Target, a DUF2059 domain-containing protein from Gammaproteobacteria: MFRIFVIWFSLLLLSNPAAAQLLPSNTHLNAQSVQRWMQSNRDMAPIMQVVDGMNTTDAEIKAFDALAPSEQDKKIAALLQAKHLQTSVDPVLQKHGWKSVGEYMRLSTRLGNAIAAYFLFGDLGKVTEEQAKQLEEKADPAVLAVPPSDIEFIKRNEKALQQYIQAYGAGRG

Starting binder, a 64-residue minibinder: LAAELFEVHKAMRDGRYTKQQYEDKIRELEELAAKEEPDSPAAHQIRSAIRMVELLAVVFPLPD

This is the structural model for those sequences.
Amino acid sequence: MFRIFVIWFSLLLLSNPAAAQLLPSNTHLNAQSVQRWMQSNRDMAPIMQVVDGMNTTDAEIKAFDALAPSEQDKKIAALLQAKHLQTSVDPVLQKHGWKSVGEYMRLSTRLGNAIAAYFLFGDLGKVTEEQAKQLEEKADPAVLAVPPSDIEFIKRNEKALQQYIQAYGAGRG
Amino acid sequence: LAAELFEVHKAMRDGRYTKQQYEDKIRELEELAAKEEPDSPAAHQIRSAIRMVELLAVVFPLPD
């Protein structure tokens, strides 16, 4: 749970399926939302390091992921207030057009689930029945529930996403 | 770690990732996880990567 795009992949294997109940335009997986995410990641990274520390056990993570988006936002806000970080966080959200840290987090979750689903199902024209059974047994339900349009979005943009992730990890600042 | 998973996925998809490379990768990641505090964000990240590599091996045949 360290860097946003490395961490989003790891955290998103534990992702919350309830996040799909209310989908404002900034949580849809498209060119605009992903570009906003990419542009904000460096500024959001230290904020997410604090937020990711809020839940450490599997039980805590699962309970948080089951919360409605508004309840997630309340807990994040309370954490940031308790750590005296609101004055440094609010300008970052305004600069990048995020309504809340939670909105950014939920898009990161959706993106990571889509990438995981693409890795497992994006080239599966020839999945055997045995492979399908093993995937349904072992894969995260949130990854299994990823809509085909999200998988297709990742497939079309795989090269750009990989290039971004490699460049971000190299520390180009 | 995420950049590495993109490369592992491509190599397995292309049939270039052997069973030995898979076993070595899992061992490498397990050793990395053992260096981290239990339940730390780093440990969770590494364990998630292990699970992804294991799932990829279900999907893609690994040559000897």
């Amino acid at each position: 749970m360290f860097r946003i795009f490395v961490i989003w992949f790891s955290l998103l294997l534990l992702s919350n399926p309830a996040a799909a109940q209310l989908l404002p335009s900034n949580t849809h997986l498209n060119a605009q939302s992903v570009q906003r995410w990419m542009q904000s990641n460096r500024d959001m990274a230290p904020i997410m390091q604090v937020v990711d520390g809020m839940n450490t056990t599997d039980a805590e993570i699962k309970a948080f992921d089951a919360l409605a988006p508004s309840e997630q936002d309340k807990k994040i806000a309370a954490l940031l207030q308790a750590k005296h970080l609101q004055t440094s966080v609010d300008p970052v959200l305004q600069k990048h057009g995020w309504k809340s840290v939670g909105e950014y987090m939920r898009l990161s979750t959706r993106l990571g689930n889509a990438i995981a689903a693409y890795f497992l199902f994006g080239d599966l024209g020839k999945v055997t029945e045995e492979q399908a059974k093993q995937l349904e047994e072992k894969a995260d339900p949130a990854v299994l529930a990823v809509p085909p349009s999200d998988i297709e979005f990742i497939k079309r943009n795989e090269k750009a996403l990989q290039q971004y992730i490699q460049a971000y990890g190299a520390g180009r600042g | 770690l995420a950049a590495e998973l993109f490369e592992v996925h491509k190599a397995m998809r292309d049939g270039r990732y052997t069973k030995q490379q898979y076993e070595d990768k899992i061992r490498e990641l397990e050793e990395l996880a053992a260096k981290e505090e239990p339940d730390s964000p780093a440990a969770h990240q590494i364990r998630s990567a292990i699970r992804m590599v294991e799932l990829l091996a279900v999907v893609f045949p690994l040559p000897d």

The site is mainly helical. It includes a hydrophobic patch formed by target residues Ile115, Ala116, Phe119 and Leu120, along with Gln131, Leu135 and Lys138 in one stretch and Glu158, Gln162 and Gln166 in another. The binder meets it with its first and third helices.

All structures and binding outcomes here come from computer prediction, not experiment. Each candidate is built on the baseline, the best design so far, and its edits are kept only if it improves on that baseline. Edits always refer to the binder, and residues numbered above 64 always belong to the target.

## Candidate 1

Does H9Y with L55V retain, exceed or fall short of the baseline's predicted binding? It falls far short. The binder's His9 rests on Tyr118 and Phe119 and hydrogen-bonds to the Phe119 backbone, while its Leu55 lies against Leu120, Lys138 and Ala139. The variant has no reliable placement on the target. Tyrosine may be unable to reproduce the histidine's bond, and valine has less reach than leucine, so either edit could be responsible.

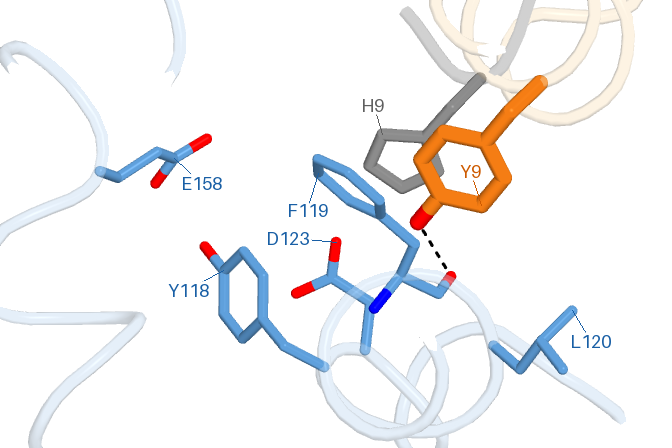
H9Y near target Tyr118 and Phe119, with the old side chain in gray, the new one in orange and target residues in blue. These views use one predicted model apiece and draw its polar contacts as dashes; a bond that most other predictions lack is treated as absent in the text.

## Candidate 2

Is predicted binding preserved with R51L and F60L? No, it is greatly reduced, and the model cannot settle on a pose. Arg51 in the binder's third helix only grazes Lys138, and Phe60 in the following loop only grazes Phe119. Such light contacts do not explain so large a loss.

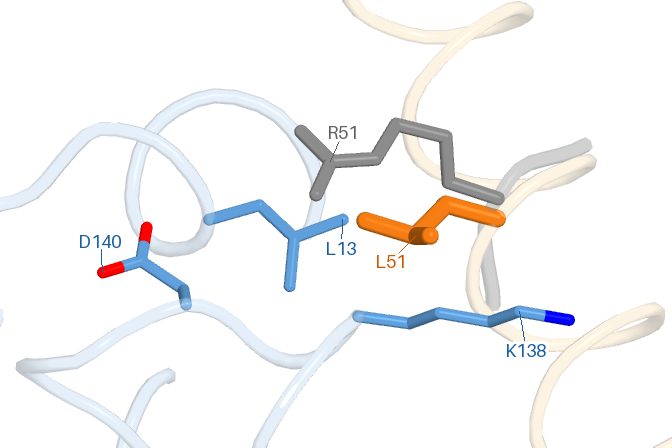
R51L, overlaid on the baseline pose, near target Leu13, Lys138 and Asp140.

## Candidate 3

True or false: L1F, S48I and L55Q together change predicted binding very little? False; it deteriorates sharply, leaving no dependable pose. The binder's Leu1 and Ser48 have no consistent target partners. That makes Leu55 the natural suspect, since glutamine brings a polar amide to the greasy surface of Leu120 and Ala139.

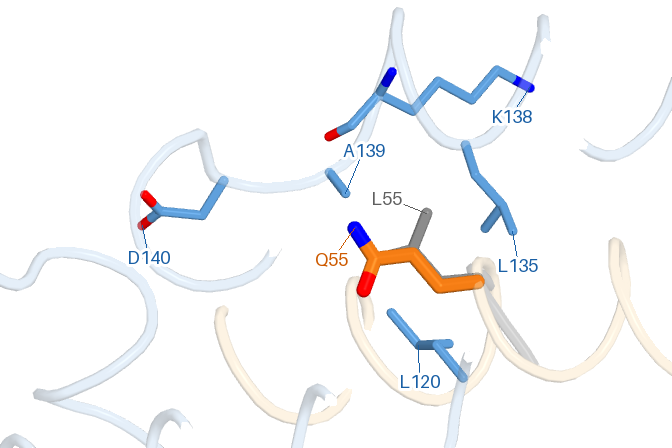
L55Q, overlaid on the baseline pose, near target Leu120, Lys138 and Ala139.

## Candidate 4

How do S48F and L55Y affect predicted affinity? It drops steeply, and the binder's placement becomes uncertain. Both edits put aromatic rings on the third helix. Tyrosine may fit poorly where leucine nestles among Leu120, Lys138 and Ala139, although the added bulk at binder position 48 could also interfere.

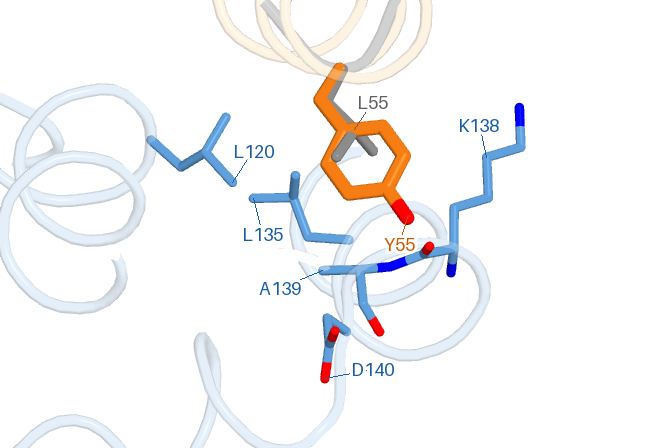
L55Y, overlaid on the baseline pose, near target Leu120, Leu135 and Lys138.

## Candidate 5

Does M52Y with L55E match, beat or trail the baseline in modelled binding? It trails far behind, with no trustworthy pose. The binder's flexible Met52 lies across Ala116, Phe119 and Leu120, a surface that a rigid tyrosine may follow less well. Glutamate at position 55 might seem a partner for Lys138, but it also brings charge up against Leu120.

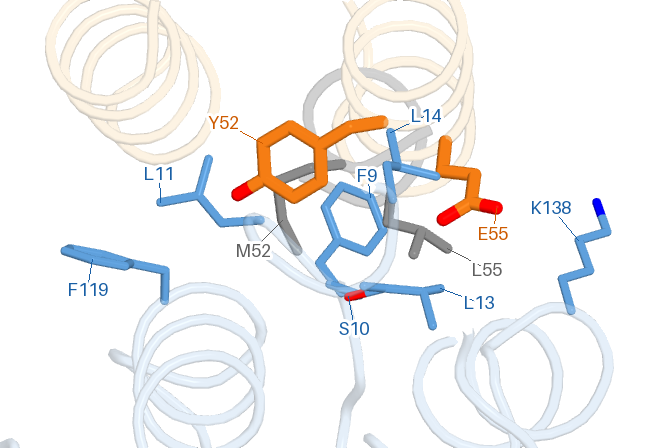
M52Y and L55E with target residues including Leu13, Phe119 and Lys138.

## Candidate 6

Does predicted binding survive L32M and Q45E? Yes, and it improves, making this the new baseline. Position 32, in the binder's second helix, has no regular target contact before or after. In the third helix, Gln45 brushes target Phe2, Val6, Ile7 and Ser10, whereas Glu45 rests on target Ile4. The pose moves, and the binder's Glu7 loses its hydrogen bond to Gln166. These contacts offer no clear reason for the gain.

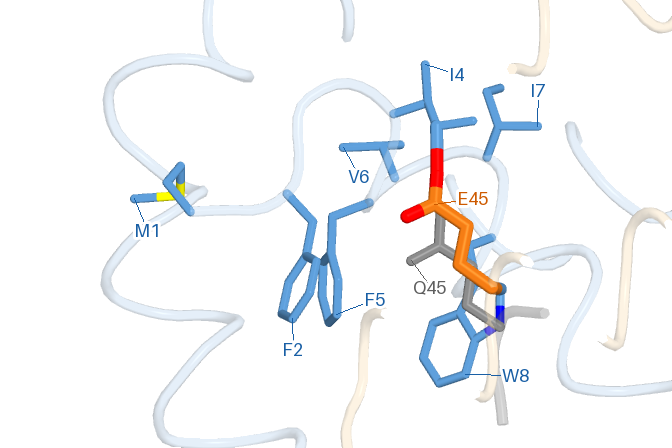
Q45E beside the target's N-terminal residues, including Phe2, Ile4 and Ile7.

## Candidate 7

True or false: L56T with V59I makes little difference to computed binding? False; it worsens greatly, and no convincing pose emerges. The binder's Leu56 leans on Phe119. Its Val59 contacts Leu120 and Leu135 and makes a backbone hydrogen bond to Gln131. Shorter, more polar threonine may cover Phe119 poorly, and even isoleucine's one extra carbon may disturb the fit at position 59.

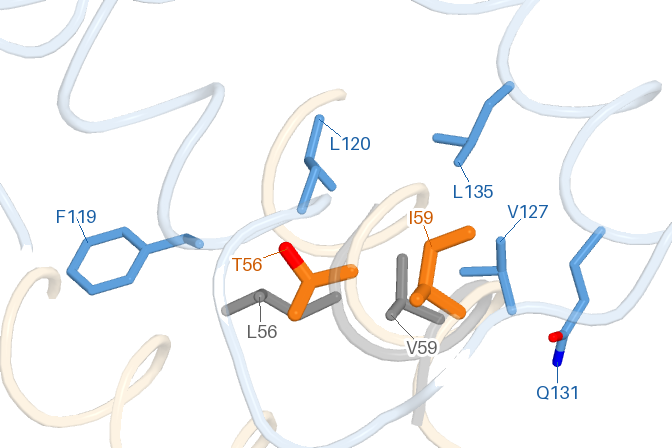
L56T and V59I near target Phe119, Leu120, Gln131 and Leu135.

## Candidate 8

What do E45K and L56I do to expected affinity? They lower it substantially. The charge reversal at binder position 45 trades contact with target Ile4 for target Trp8, and the pose changes. Ile56 still touches Phe119, as leucine does. Keeping that contact is evidently not enough, but the effects of the new charge and the new branching cannot be separated.

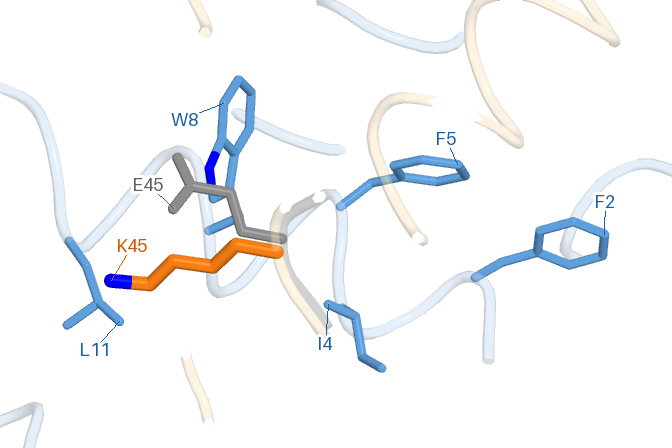
E45K near target Ile4, Phe5 and Trp8.

## Candidate 9

Does K10R with R51Y equal, surpass or lag the baseline's predicted binding? It lags. In the binder's first helix, Lys10 hardly reaches Gln162, while Arg10 hydrogen-bonds to it and forms a salt bridge with Glu158. Arg51 skims target Leu14 and Lys138, while Tyr51 hydrogen-bonds to the Lys138 backbone. The contacts look richer and leave the decline unexplained. One possibility is that these bonds barely repay the cost of displacing water.

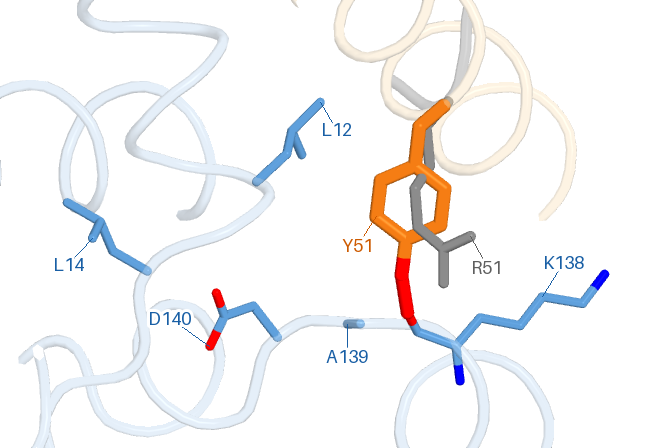
R51Y near target Leu14, Lys138 and Ala139.

## Candidate 10

Is modelled binding maintained with A2S and L55I? No, it falls heavily, and the pose is no longer reliable. The binder's Ala2, which touches target Ile4, gains a hydroxyl. Isoleucine is as large and hydrophobic as Leu55 but branches closer to the backbone. If that edit is the cause, the surface of Leu120, Lys138 and Ala139 selects for shape as well as greasiness.

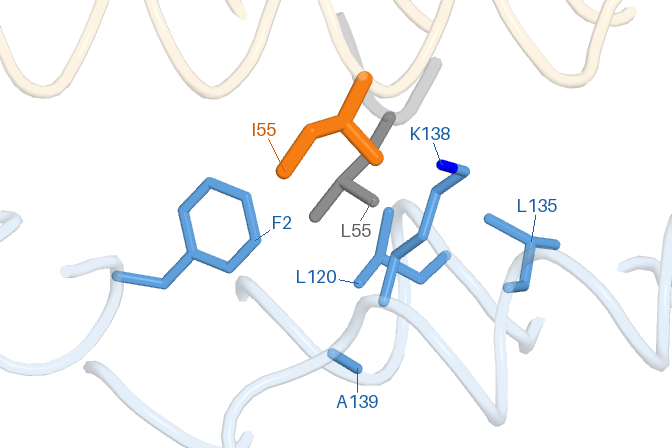
L55I near target Leu120, Leu135, Lys138 and Ala139.

## Candidate 11

True or false: K10G, A42R and A43G leave predicted binding about the same? False; it improves, and all three enter the baseline. Gly10 gives up the lysine's faint touch on Gln162, and positions 42 and 43 in the third helix have no lasting target contact in either design. The binder repositions, however. Its Glu7 regains the hydrogen bond to Gln166, its Leu5 meets target Trp8, and its Asp39 settles on target Thr57. The benefit is probably indirect and cannot be assigned to one edit.

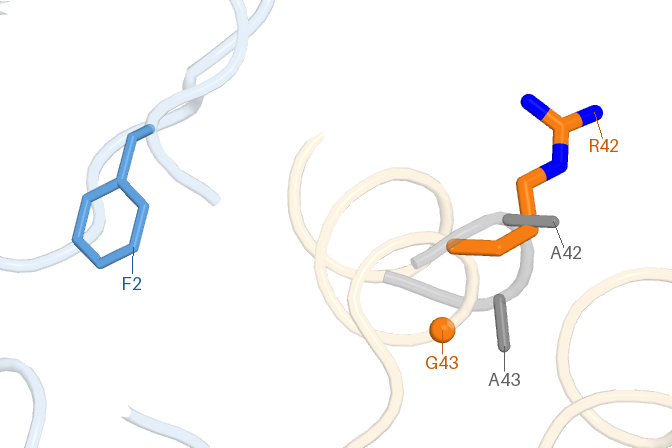
A42R and A43G shown with target Phe2.

## Candidate 12

What is the effect of V58Y and V59Y on computed affinity? It decreases sharply. The binder's Val58 touches Gln134, its Val59 touches Leu120, Leu124 and Leu135, and both hydrogen-bond to Gln131 through the backbone. The tyrosines keep that packing and add a hydrogen bond to Gln134 and contact with Val127, but both bonds to Gln131 disappear. As the pose moves, binder Leu5 gains Phe119 and Leu55 loses Ala139. Small side chains may be what lets this helix end approach Gln131.

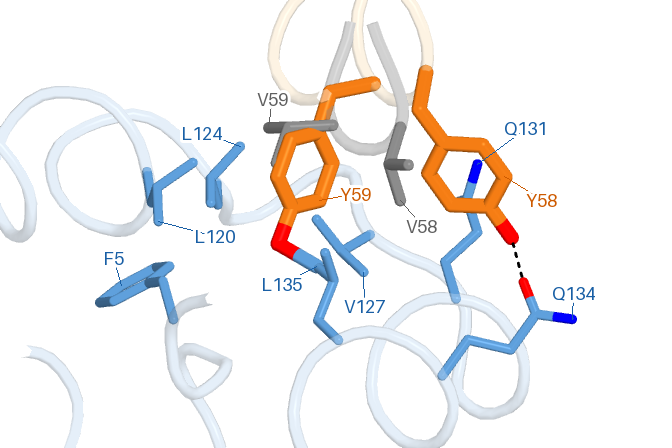
V58Y and V59Y near target Leu120, Val127, Gln131, Gln134 and Leu135.

## Candidate 13

Does A3I with L5Q retain, exceed or fall short of the baseline's expected binding? It roughly retains it, so the baseline stands. In the binder's first helix, Ile3 keeps alanine's contact with Gln166 and also reaches Gln162, while position 5 moves from target Trp8 to target Phe9. Binder Glu7 loses its hydrogen bond to Gln166, and Arg13 its salt bridge to Asp123. These changes may offset each other or simply matter little.

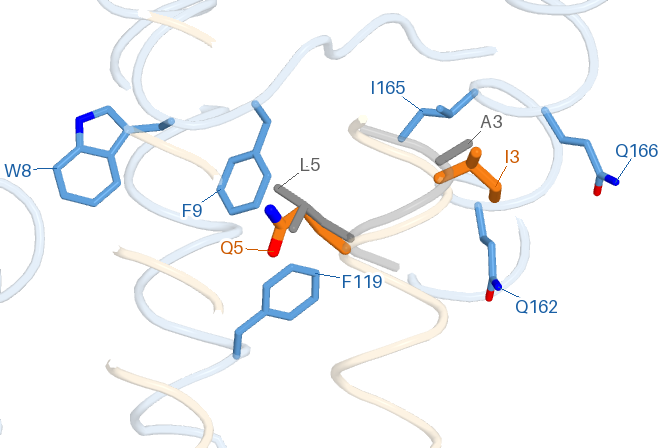
A3I and L5Q near target Trp8, Phe9, Gln162 and Gln166.

## Candidate 14

Is predicted binding preserved with H9F and L55T? No, it is much weaker. The binder's Phe9 still touches Phe119 but loses Tyr118, and its ring cannot make histidine's hydrogen bond. Thr55 keeps Leu120 but no longer reaches Lys138 or Ala139. In the altered pose, binder Arg13 leaves Asp123 for Phe119, and new packing by Ala3 and Leu56 does not compensate. Both edited positions appear to need more than a single hydrophobic contact.

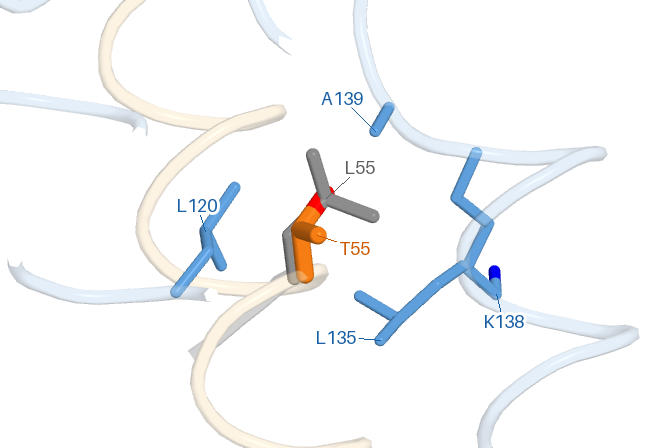
L55T near target Leu120, Lys138 and Ala139.

## Candidate 15

True or false: H9T, D39A and S48V have little effect on modelled binding? False; it deteriorates badly, with no credible pose. Threonine is probably too short to replace His9 at Tyr118 and Phe119. The binder's Asp39, in a loop, rests on target Thr56 and Thr57. Its Ser48 touches target Trp8 and hydrogen-bonds to that residue's backbone, which valine's side chain cannot do. Any of the three could contribute.

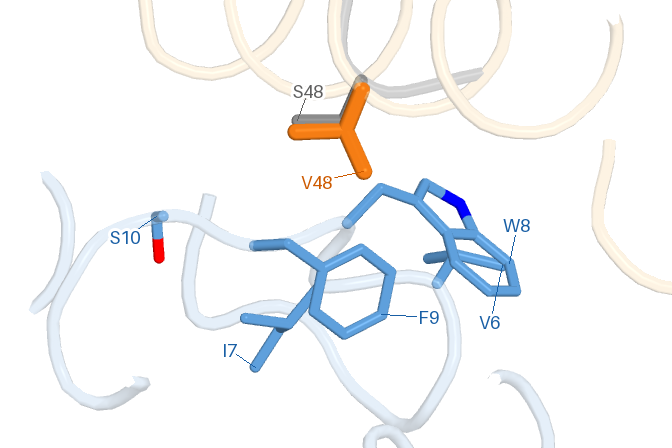
S48V, overlaid on the baseline pose, near target Ile7, Trp8 and Phe9.

## Candidate 16

How does predicted affinity respond to A2G and A33L? It increases, and the pair joins the baseline. The binder's Ala2 sits on target Phe5, whereas Gly2 only brushes Ile165. Position 33, in the second helix, has no stable target contact either way. The pose adjusts so that binder Leu55 also reaches Leu135, while Leu5 leaves target Trp8 and Arg13 loses its salt bridge to Asp123. Fuller packing around Leu55 may explain the gain.

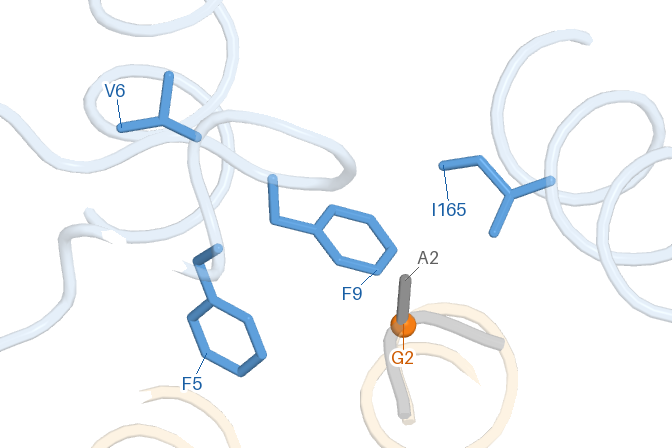
A2G near target Phe5, Phe9 and Ile165.

## Candidate 17

Does H9G with L56Y match, beat or trail the baseline in computed binding? It trails by a wide margin. Gly9 has no side chain, so the Tyr118 contact and the hydrogen bond vanish, leaving a slight touch on Phe119. Tyr56 covers Leu120 as well as Phe119, but the binder's Met52 loses both, perhaps crowded out by the ring. Binder Ala3 also moves from Gln166 to Ile165, and Pro41 meets target Asp52.

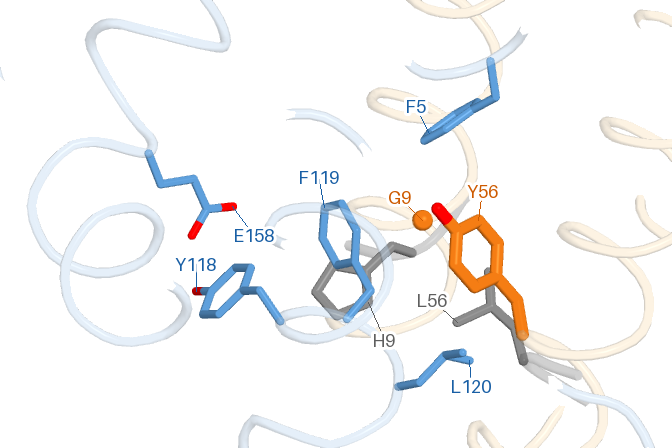
H9G and L56Y near target Tyr118, Phe119 and Leu120.

## Candidate 18

Does expected binding hold up with L5V and F6Y? No, it is greatly reduced. Binder position 5 swaps a glancing contact with Phe119 for one with Ala170. Phe6 sits among Ile115, Phe119, Glu158, Gln162 and Ile165. Tyr6 keeps Phe119 and Ile165, adds Gln166 and hydrogen-bonds to Glu158, but loses Ile115 and Gln162. The pose changes, and binder His9 and Arg13 both let go of Tyr118. The hydroxyl may pull the ring from its seat, though L5V could share the blame.

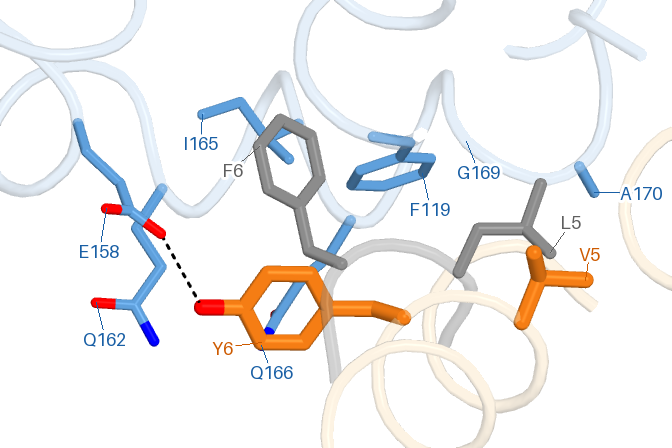
L5V and F6Y near target Phe119, Glu158, Ile165 and Ala170.

## The resulting design

The best design is candidate 16: LGAELFEVHGAMRDGRYTKQQYEDKIRELEEMLAKEEPDSPRGHEIRSAIRMVELLAVVFPLPD

It carries A2G, K10G, L32M, A33L, A42R, A43G and Q45E. Its predicted binding is far better than that of the start, and its interface is modelled with confidence. None of the edited residues is among its main target contacts, which suggests that they help through the binder's shape or positioning.

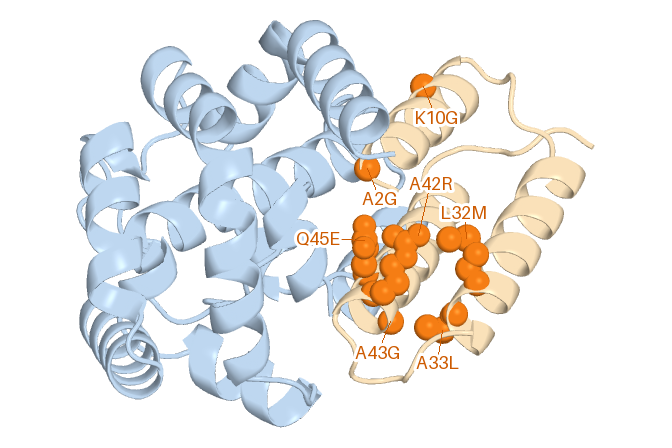
The final complex, with the target in pale blue, the binder in pale orange and side chains that differ from the start as orange spheres.

## What this target wants

The predictions favor a binder that surrounds target Phe119 and Leu120. On the first helix, that means an unsubstituted aromatic ring at Phe6, a histidine at position 9 that both packs and hydrogen-bonds to the Phe119 backbone, and Arg13 reaching Tyr118 and Glu158.

On the third helix, they favor flexible, hydrophobic Met52, leucines at 55 and 56, and small valines at 58 and 59 whose backbone can reach Gln131. At the edges, binder Asp39 rests on target Thr56 and Thr57, His44 contacts target Thr56 and Ile61, and Ala3 touches Gln166.

The predictions argue against replacing His9 or Leu55, even with similar residues, and against crowding the third helix with tyrosines. Extra polar bonds at the rim are no guarantee of improvement. Because every candidate combines edits, these preferences are inferences, but all the predicted gains come from leaving the central residues intact and changing those outside them.